Engineer: The target is the N-terminal Ras-GEF domain of human Ras-GEF domain-containing family member 1B: HDNNLLSGSLEALIQHLVPNVDYYPDRTYIFTFLLSSRLFMHPYELMAKVCHLCVEHQRLSDPDSDKNQMRKIAPKILQLLTEWTETFPYDFRDERMMRNLKDLAHRIASGEEQTYRKNVQQMMQCLIRKL

The starting nanobody, numbered sequentially: QVQLQESGGGLVQPGGSLRLSCAASGFTVGNYMMYWVRQAPEKGLEWVSTIEPKGGLTYYKDSVKGRFTVSRDNAKNTLYLQMNSLKPEDAAQYYCATVVDVEEENVYRGQGTQVTVSS

Co-folded model of the target and the binder:
């Protein structure tokens, strides 16, 4: 299943996918990169890298906060996850992909904002319906 | 039918230059992420360069940054890789590649073009 996948780093492209306080990627970039990245890695591998960078971007934006919380960038990360689950729902049939999604969603929902918890639940319900 | 056809490879001396072309048909090259990848003998495919849709950003593997330039001519539906200051480690079969559709058949690359660097 990985026999023709290429080793190598796409770090700049992956960083350009991940939001931060002052940046959200263009929708055309999201679609075209999510689609083409499967030349190089499985979706679950990309999601894992996204999760790592989300934590890093939150830490850089709010260095005094708990590193497991996504308070400053949570709305943008939720928006990215919603676009991913709506555009490529079948990526999440992979248990590893779903596990990575749930971990990031938990970090978003663990803050004090009830709005994020509700939005995460809605995103997950919509995804499950499509699976 | 989506097709990609690479050309422009050849034999050059270290320090030389080559310009690779990738002619595309069956899709509009300007609407997709387009990649240059290469394969040296007994190695896997290696990412070299990427260009975003619509004249967006370009990206390069660190070892080719400053020496290679990816570009696109939308009128000719053609992707290019200008390779300057070529080194022996750049010798490989070069391919352009993309994914055009979510269907299983949508991963495309051409037959490749050979770049050989020898003194």
């Amino acid at each position: 299943h990985d026999n023709n996948l290429l080793s190598g780093s796409l770090e700049a492209l992956i960083q350009h996918l991940v939001p931060n306080v002052d940046y959200y990627p263009d929708r055309t970039y999201i679609f075209t990169f999510l689609l083409s990245s499967r030349l190089f890695m499985h979706p679950y591998e990309l999601m894992a890298k996204v999760c790592h960078l989300c934590v890093e971007h939150q830490r850089l934006s709010d260095p005094d906060s708990d590193k497991n919380q996504m308070r400053k960038i949570a709305p943008k990360i939720l928006q990215l996850l919603t676009e991913w689950t709506e555009t490529f729902p079948y990526d999440f049939r992979d248990e590893r992909m779903m596990r990575n999604l749930k971990d990031l969603a938990h970090r978003i929902a663990s803050g004090e904002e009830q709005t994020y918890r509700k939005n995460v639940q809605q995103m997950m319900q919509c995804l499950i319906r499509k699976l | 039918q989506v097709q990609l056809q690479e050309s422009g490879g050849g034999l050059v001396q270290p320090g030389g230059s080559l310009r690779l072309s990738c002619a595309a048909s069956g899709f509009t090259v300007g609407n997709y992420m387009m990649y240059w990848v290469r394969q040296a003998p007994e190695k896997g495919l290696e990412w070299v360069s990427t260009i975003e849709p619509k004249g967006g950003l370009t990206y390069y593997k660190d070892s080719v940054k400053g020496r290679f330039t990816v570009s696109r001519d939308n009128a000719k539906n053609t992707l290019y890789l200008q390779m300057n200051s070529l080194k022996p480690e750049d010798a490989a079969q070069y391919y352009c590649a993309t994914v055009v559709d979510v269907e299983e058949e949508n991963v495309y690359r051409g037959q490749g073009t050979q770049v050989t660097v020898s003194s």

Analyst: All structures and outcomes here are computed predictions, untested by experiment.

Engineer: Where does a mutant with M to Y at position 33, Y to N at 35 and L to N at 57 stand against our starting template?

Analyst: Far behind in predicted binding. In the template, binder M33 rests against target Y29, T32 and F33, while binder Y35 hydrogen-bonds to target S36 and touches L39 and F40. Disturbing that patch may be costly, but the mutant has no reliable pose to show why.

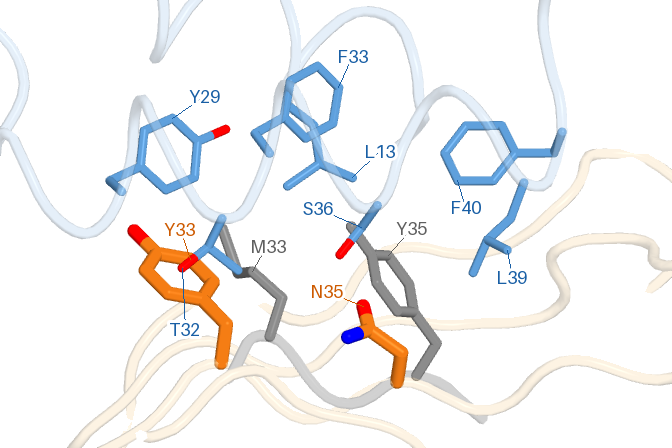
M to Y at 33 and Y to N at 35 near target Y29, S36 and F40, with old side chains gray, new ones orange and target residues blue. Dashes in these pictures mark polar contacts in a single prediction; the description keeps to bonds found in a majority of the models.

Engineer: After N to H at position 31, M to I at 33, T to I at 50 and V to T at 100, is modelled binding more or less avid?

Analyst: Much less avid, it seems. Binder T50 normally meets target L13, while binder N31 and V100 only graze the surface. The isoleucines alter closer contacts and are plausible suspects, though this mutant's placement is uncertain.

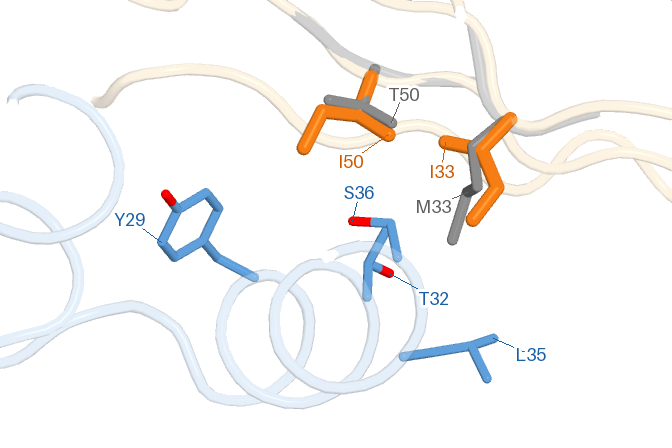
M to I at 33 and T to I at 50 near target Y29, T32 and S36, with the old binder laid onto the new pose.

Engineer: I'm considering ordering Y to V at position 35 with V to L at 99. Better or worse?

Analyst: Far worse; predicted binding drops, and no dependable pose emerges. Valine cannot supply the side-chain hydrogen bond to target S36, and leucine may crowd the spot where binder V99 meets target L35, S36 and L39. Either could be responsible.

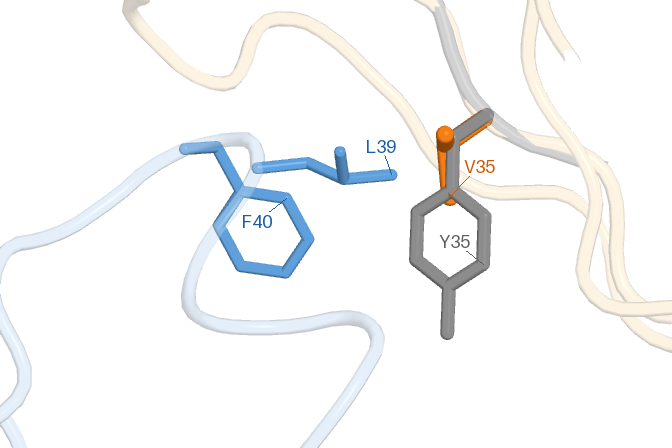
Y to V at 35 near target L39 and F40, with the old binder laid onto the new pose.

Engineer: Where does E to L at position 52 with V to I at 107 stand?

Analyst: Level with the template in predicted binding, so neither is kept. Binder residue 52 still touches target Y29, and 107 still touches target L39. Greasier side chains reach the same partners without evident benefit.

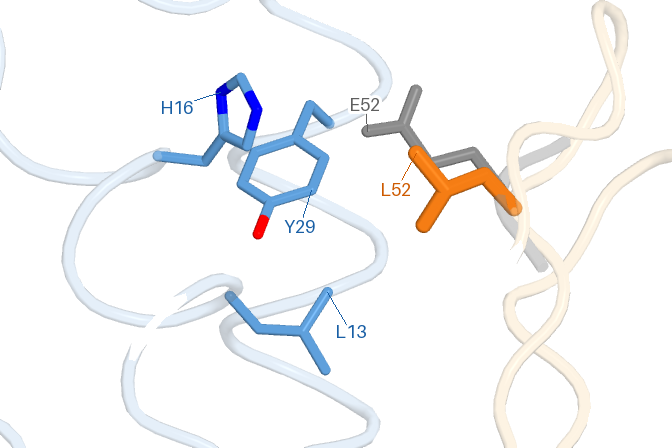
E to L at 52 beside target L13, H16 and Y29.

Engineer: What happens after Y to H at position 35 and E to F at 52?

Analyst: It is predicted to bind more avidly and becomes the template. Binder H35 keeps the hydrogen bond to target S36 and touches F33 and F40. Binder F52 reaches target L13 and H16 as well as Y29, so its ring may cover that patch better than glutamate. The pose also shifts, bringing binder L45 against target L39 and taking binder V102 off target F88, so neither change earns sole credit.

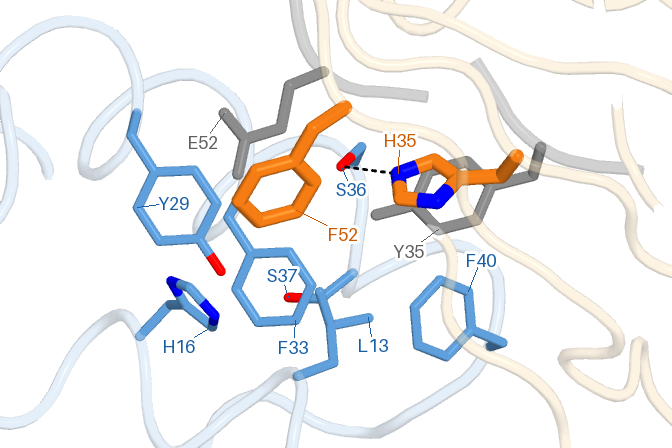
Y to H at 35 and E to F at 52 among target L13, H16, Y29, F33, S36 and F40.

Engineer: Would E to R at position 103 with V to I at 107 be a better order?

Analyst: Expected binding is about the same, and the template stays. Binder residue 103 has no stable contact with either charge, and isoleucine at 107 covers target L35, S36 and L39 just as valine does. New hydrogen bonds to target L6 and S7 bring no net gain.

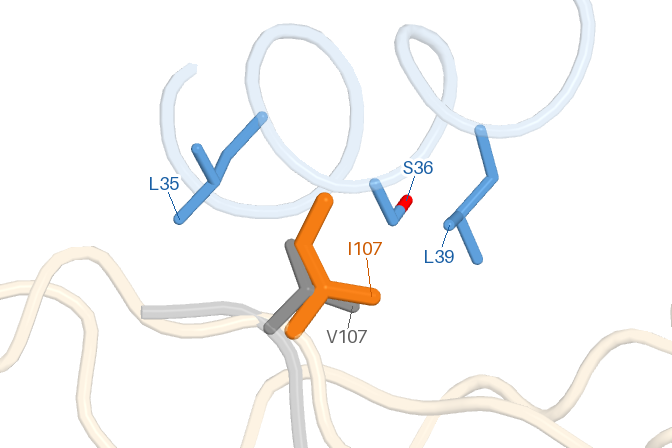
V to I at 107 beside target L35, S36 and L39.

Engineer: Where do G to R at position 30, V to P at 102, E to Q at 105 and V to I at 107 leave us?

Analyst: Ahead in predicted binding, and all carry forward. Binder P102 keeps valine's contact with target F31 and adds T32. Binder Q105 leaves target F31 to skim L35, T87 and F88. Binder R30 has no steady partner, and I107 keeps the same ones. Proline may stiffen CDR3 usefully, but its effect isn't isolated.

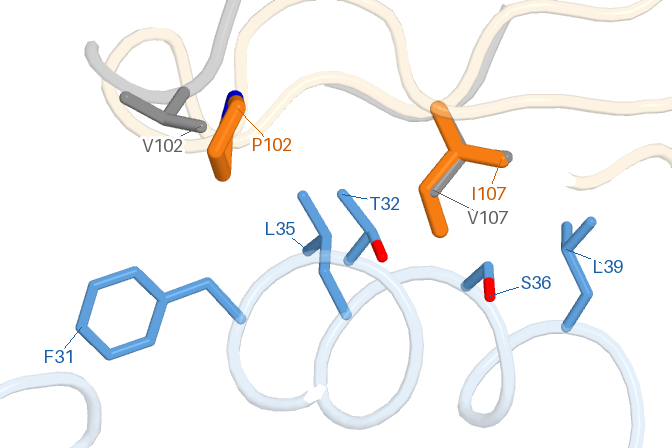
V to I at 107 and V to P at 102 near target F31, T32, L35 and L39.

Engineer: And after F to L at position 52, L to S at 57 and N to E at 106?

Analyst: Slightly more avid binding is predicted, making this the template. Binder L52 only brushes target L13 and Y29, binder S57 loses a faint contact with target H16, and binder 106 still grazes target L35. Those contacts don't explain a gain. Elsewhere, binder Q105 now hydrogen-bonds to the target's T87 backbone and lies against F88, which may compensate.

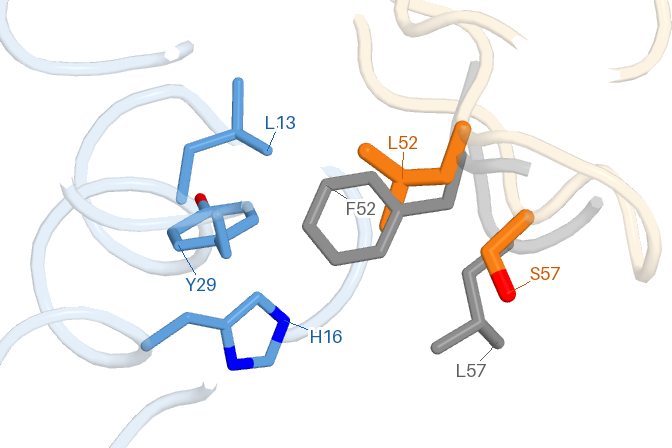
F to L at 52 and L to S at 57 near target L13, H16 and Y29.

Engineer: If I order M to I at position 33 with Q to L at 105, should I expect better or worse?

Analyst: Neither; modelled binding is similar, so the template holds. Binder I33 keeps target F33 but loses Y29 and T32. Binder L105 trades target T87 and F88 for F31. Gains elsewhere, including a backbone hydrogen bond from binder T58 to target L6, may offset the losses.

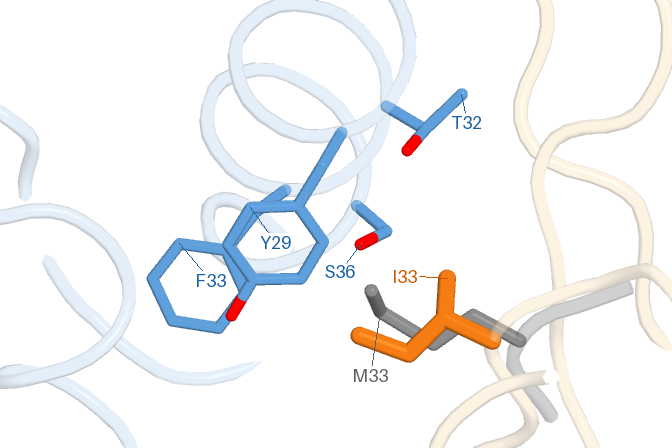
M to I at 33 beside target Y29, T32 and F33.

Engineer: Where does the mutant with L to E at position 52, E to D at 103, Q to L at 105 and E to T at 106 stand?

Analyst: Far behind the template in predicted binding, even though binder E52 gains hydrogen bonds to target H16 and Y29. Stripping water from its charge may cost more than those bonds repay. Binder L105 loses the bond to target T87, but the previous mutant tolerates that, and binder 103 and 106 remain peripheral. The contacts don't settle the cause.

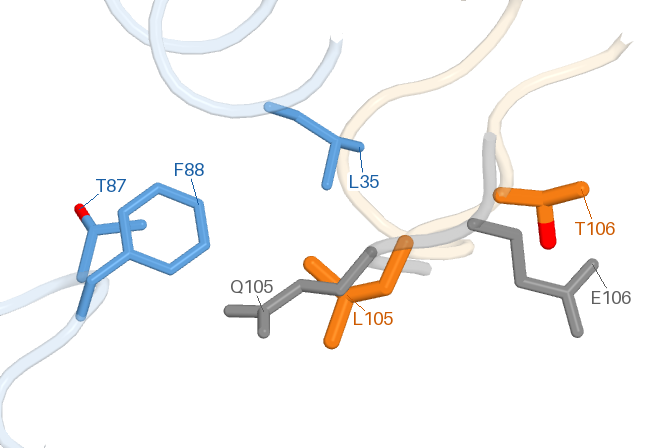
Q to L at 105 and E to T at 106 near target L35, T87 and F88.

Engineer: After V to I at position 99, P to F at 102 and I to Y at 107, is it expected to bind more or less avidly?

Analyst: Far less avidly, by prediction. Binder I99 adds target T32 and binder F102 adds target T28, but binder Y107 loses target L35 and S36, keeping only L39. Binder Q105 also lets go of target T87 and F88. The combined bulk may keep CDR3 from seating against the target helix.

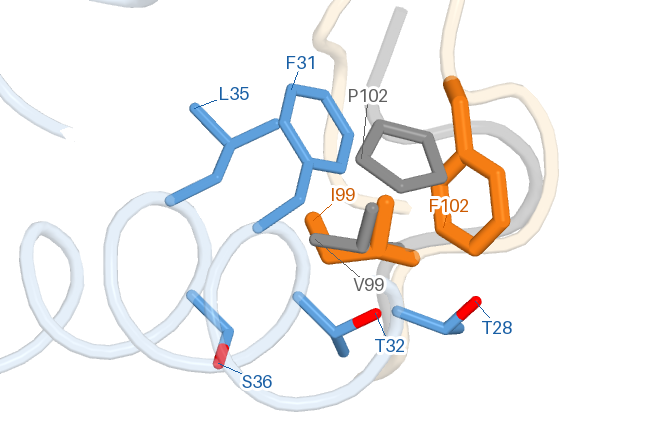
V to I at 99 and P to F at 102 near target T28, F31, T32 and L35.

Engineer: Is P to I at position 102 with E to Q at 106 a better or worse one to order?

Analyst: Neither; computed binding hardly moves, and the template stays. Binder I102 keeps target F31 and adds T28, binder 106 still skims target L35, and the hydrogen bond to target T87 disappears. Proline's rigidity therefore seems dispensable.

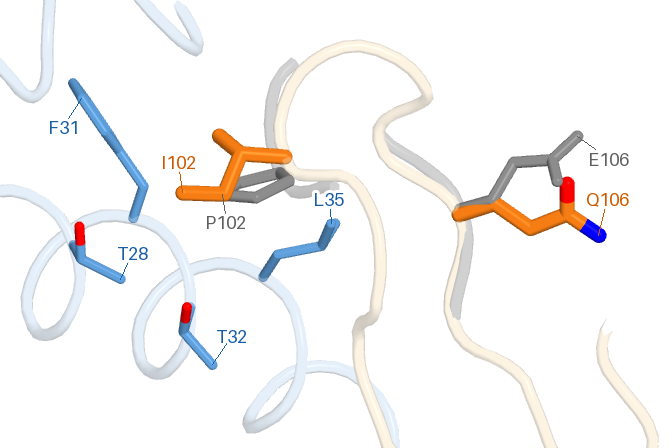
P to I at 102 and E to Q at 106 near target T28, F31 and L35.

Engineer: How do Y to N at position 32, T to R at 58, Q to L at 105 and E to R at 106 compare?

Analyst: Level in predicted binding, so none is kept. Binder L105 retains target F88 without the T87 bond, while binder R58 and Y60 pick up target N4. Binder 32 has no steady contact and 106 only a faint one, which may be why reversing the latter's charge is tolerated.

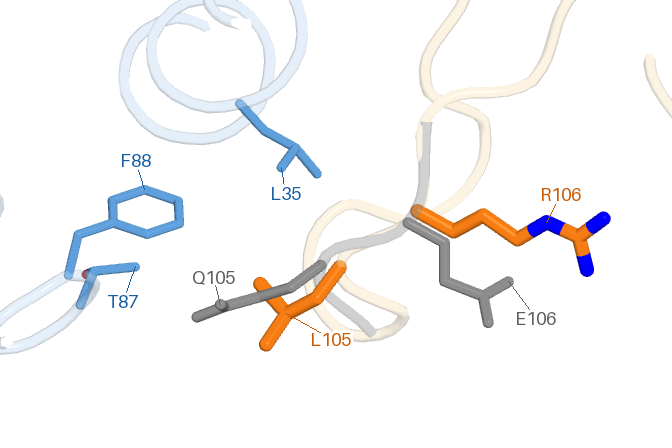
Q to L at 105 and E to R at 106 near target L35, T87 and F88.

Engineer: With H to Y at position 35 and Q to F at 105, is predicted binding more or less avid?

Analyst: Apparently neither; the prediction looks unchanged and the template holds. Binder Y35 preserves the hydrogen bond to target S36 and adds contact with F40. Binder F105 nestles against target F31, T87 and F88, perhaps replacing glutamine's hydrogen bond with nonpolar contact.

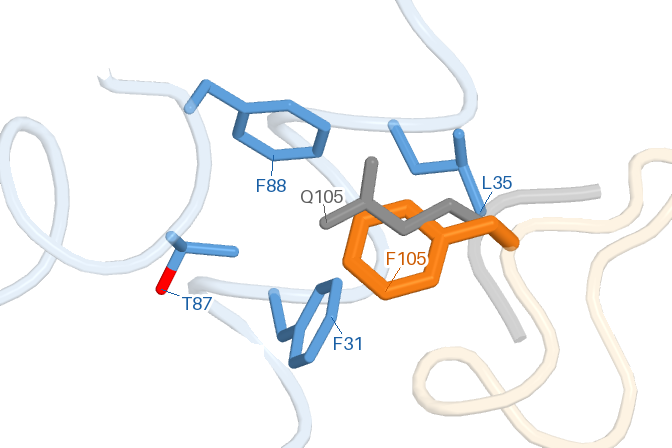
Q to F at 105 among target F31, L35, T87 and F88.

Engineer: Which design is best overall?

Analyst: The current template, with predicted binding far better than the start. It carries R30, H35, L52, S57, P102, Q105, E106 and I107: QVQLQESGGGLVQPGGSLRLSCAASGFTVRNYMMHWVRQAPEKGLEWVSTILPKGGSTYYKDSVKGRFTVSRDNAKNTLYLQMNSLKPEDAAQYYCATVVDPEEQEIYRGQGTQVTVSS

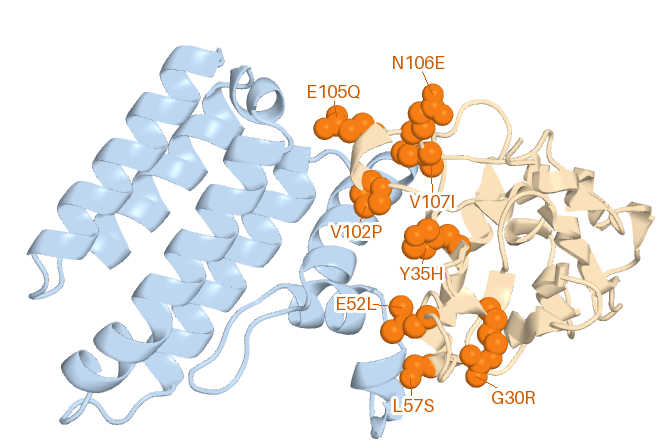
The whole final complex, with the target pale blue, the binder pale orange and side chains that differ from the start as orange spheres.

Engineer: What does this target want from a binder?

Analyst: The predictions favor a largely nonpolar face with well-placed hydrogen bonds. Binder W47, T50 and Y59 gather around target L13, binder Y60 pairs backbones with target G8, and binder M33 covers target Y29, T32 and F33. At binder 35, they favor a ring that can hydrogen-bond to target S36, either histidine or tyrosine.

Along the target helix from F31 to L39, they favor modest aliphatic side chains on the binder: valine at 99, proline or isoleucine at 102, and valine or isoleucine at 107, with framework L45 alongside. Binder 105 accepts glutamine, leucine or phenylalanine, and the leading designs have leucine or phenylalanine at 52.

They argue against asparagine or valine at 35, extra bulk across 99, 102 and 107, and restoring glutamate at 52, though each warning comes from mutants with other changes too.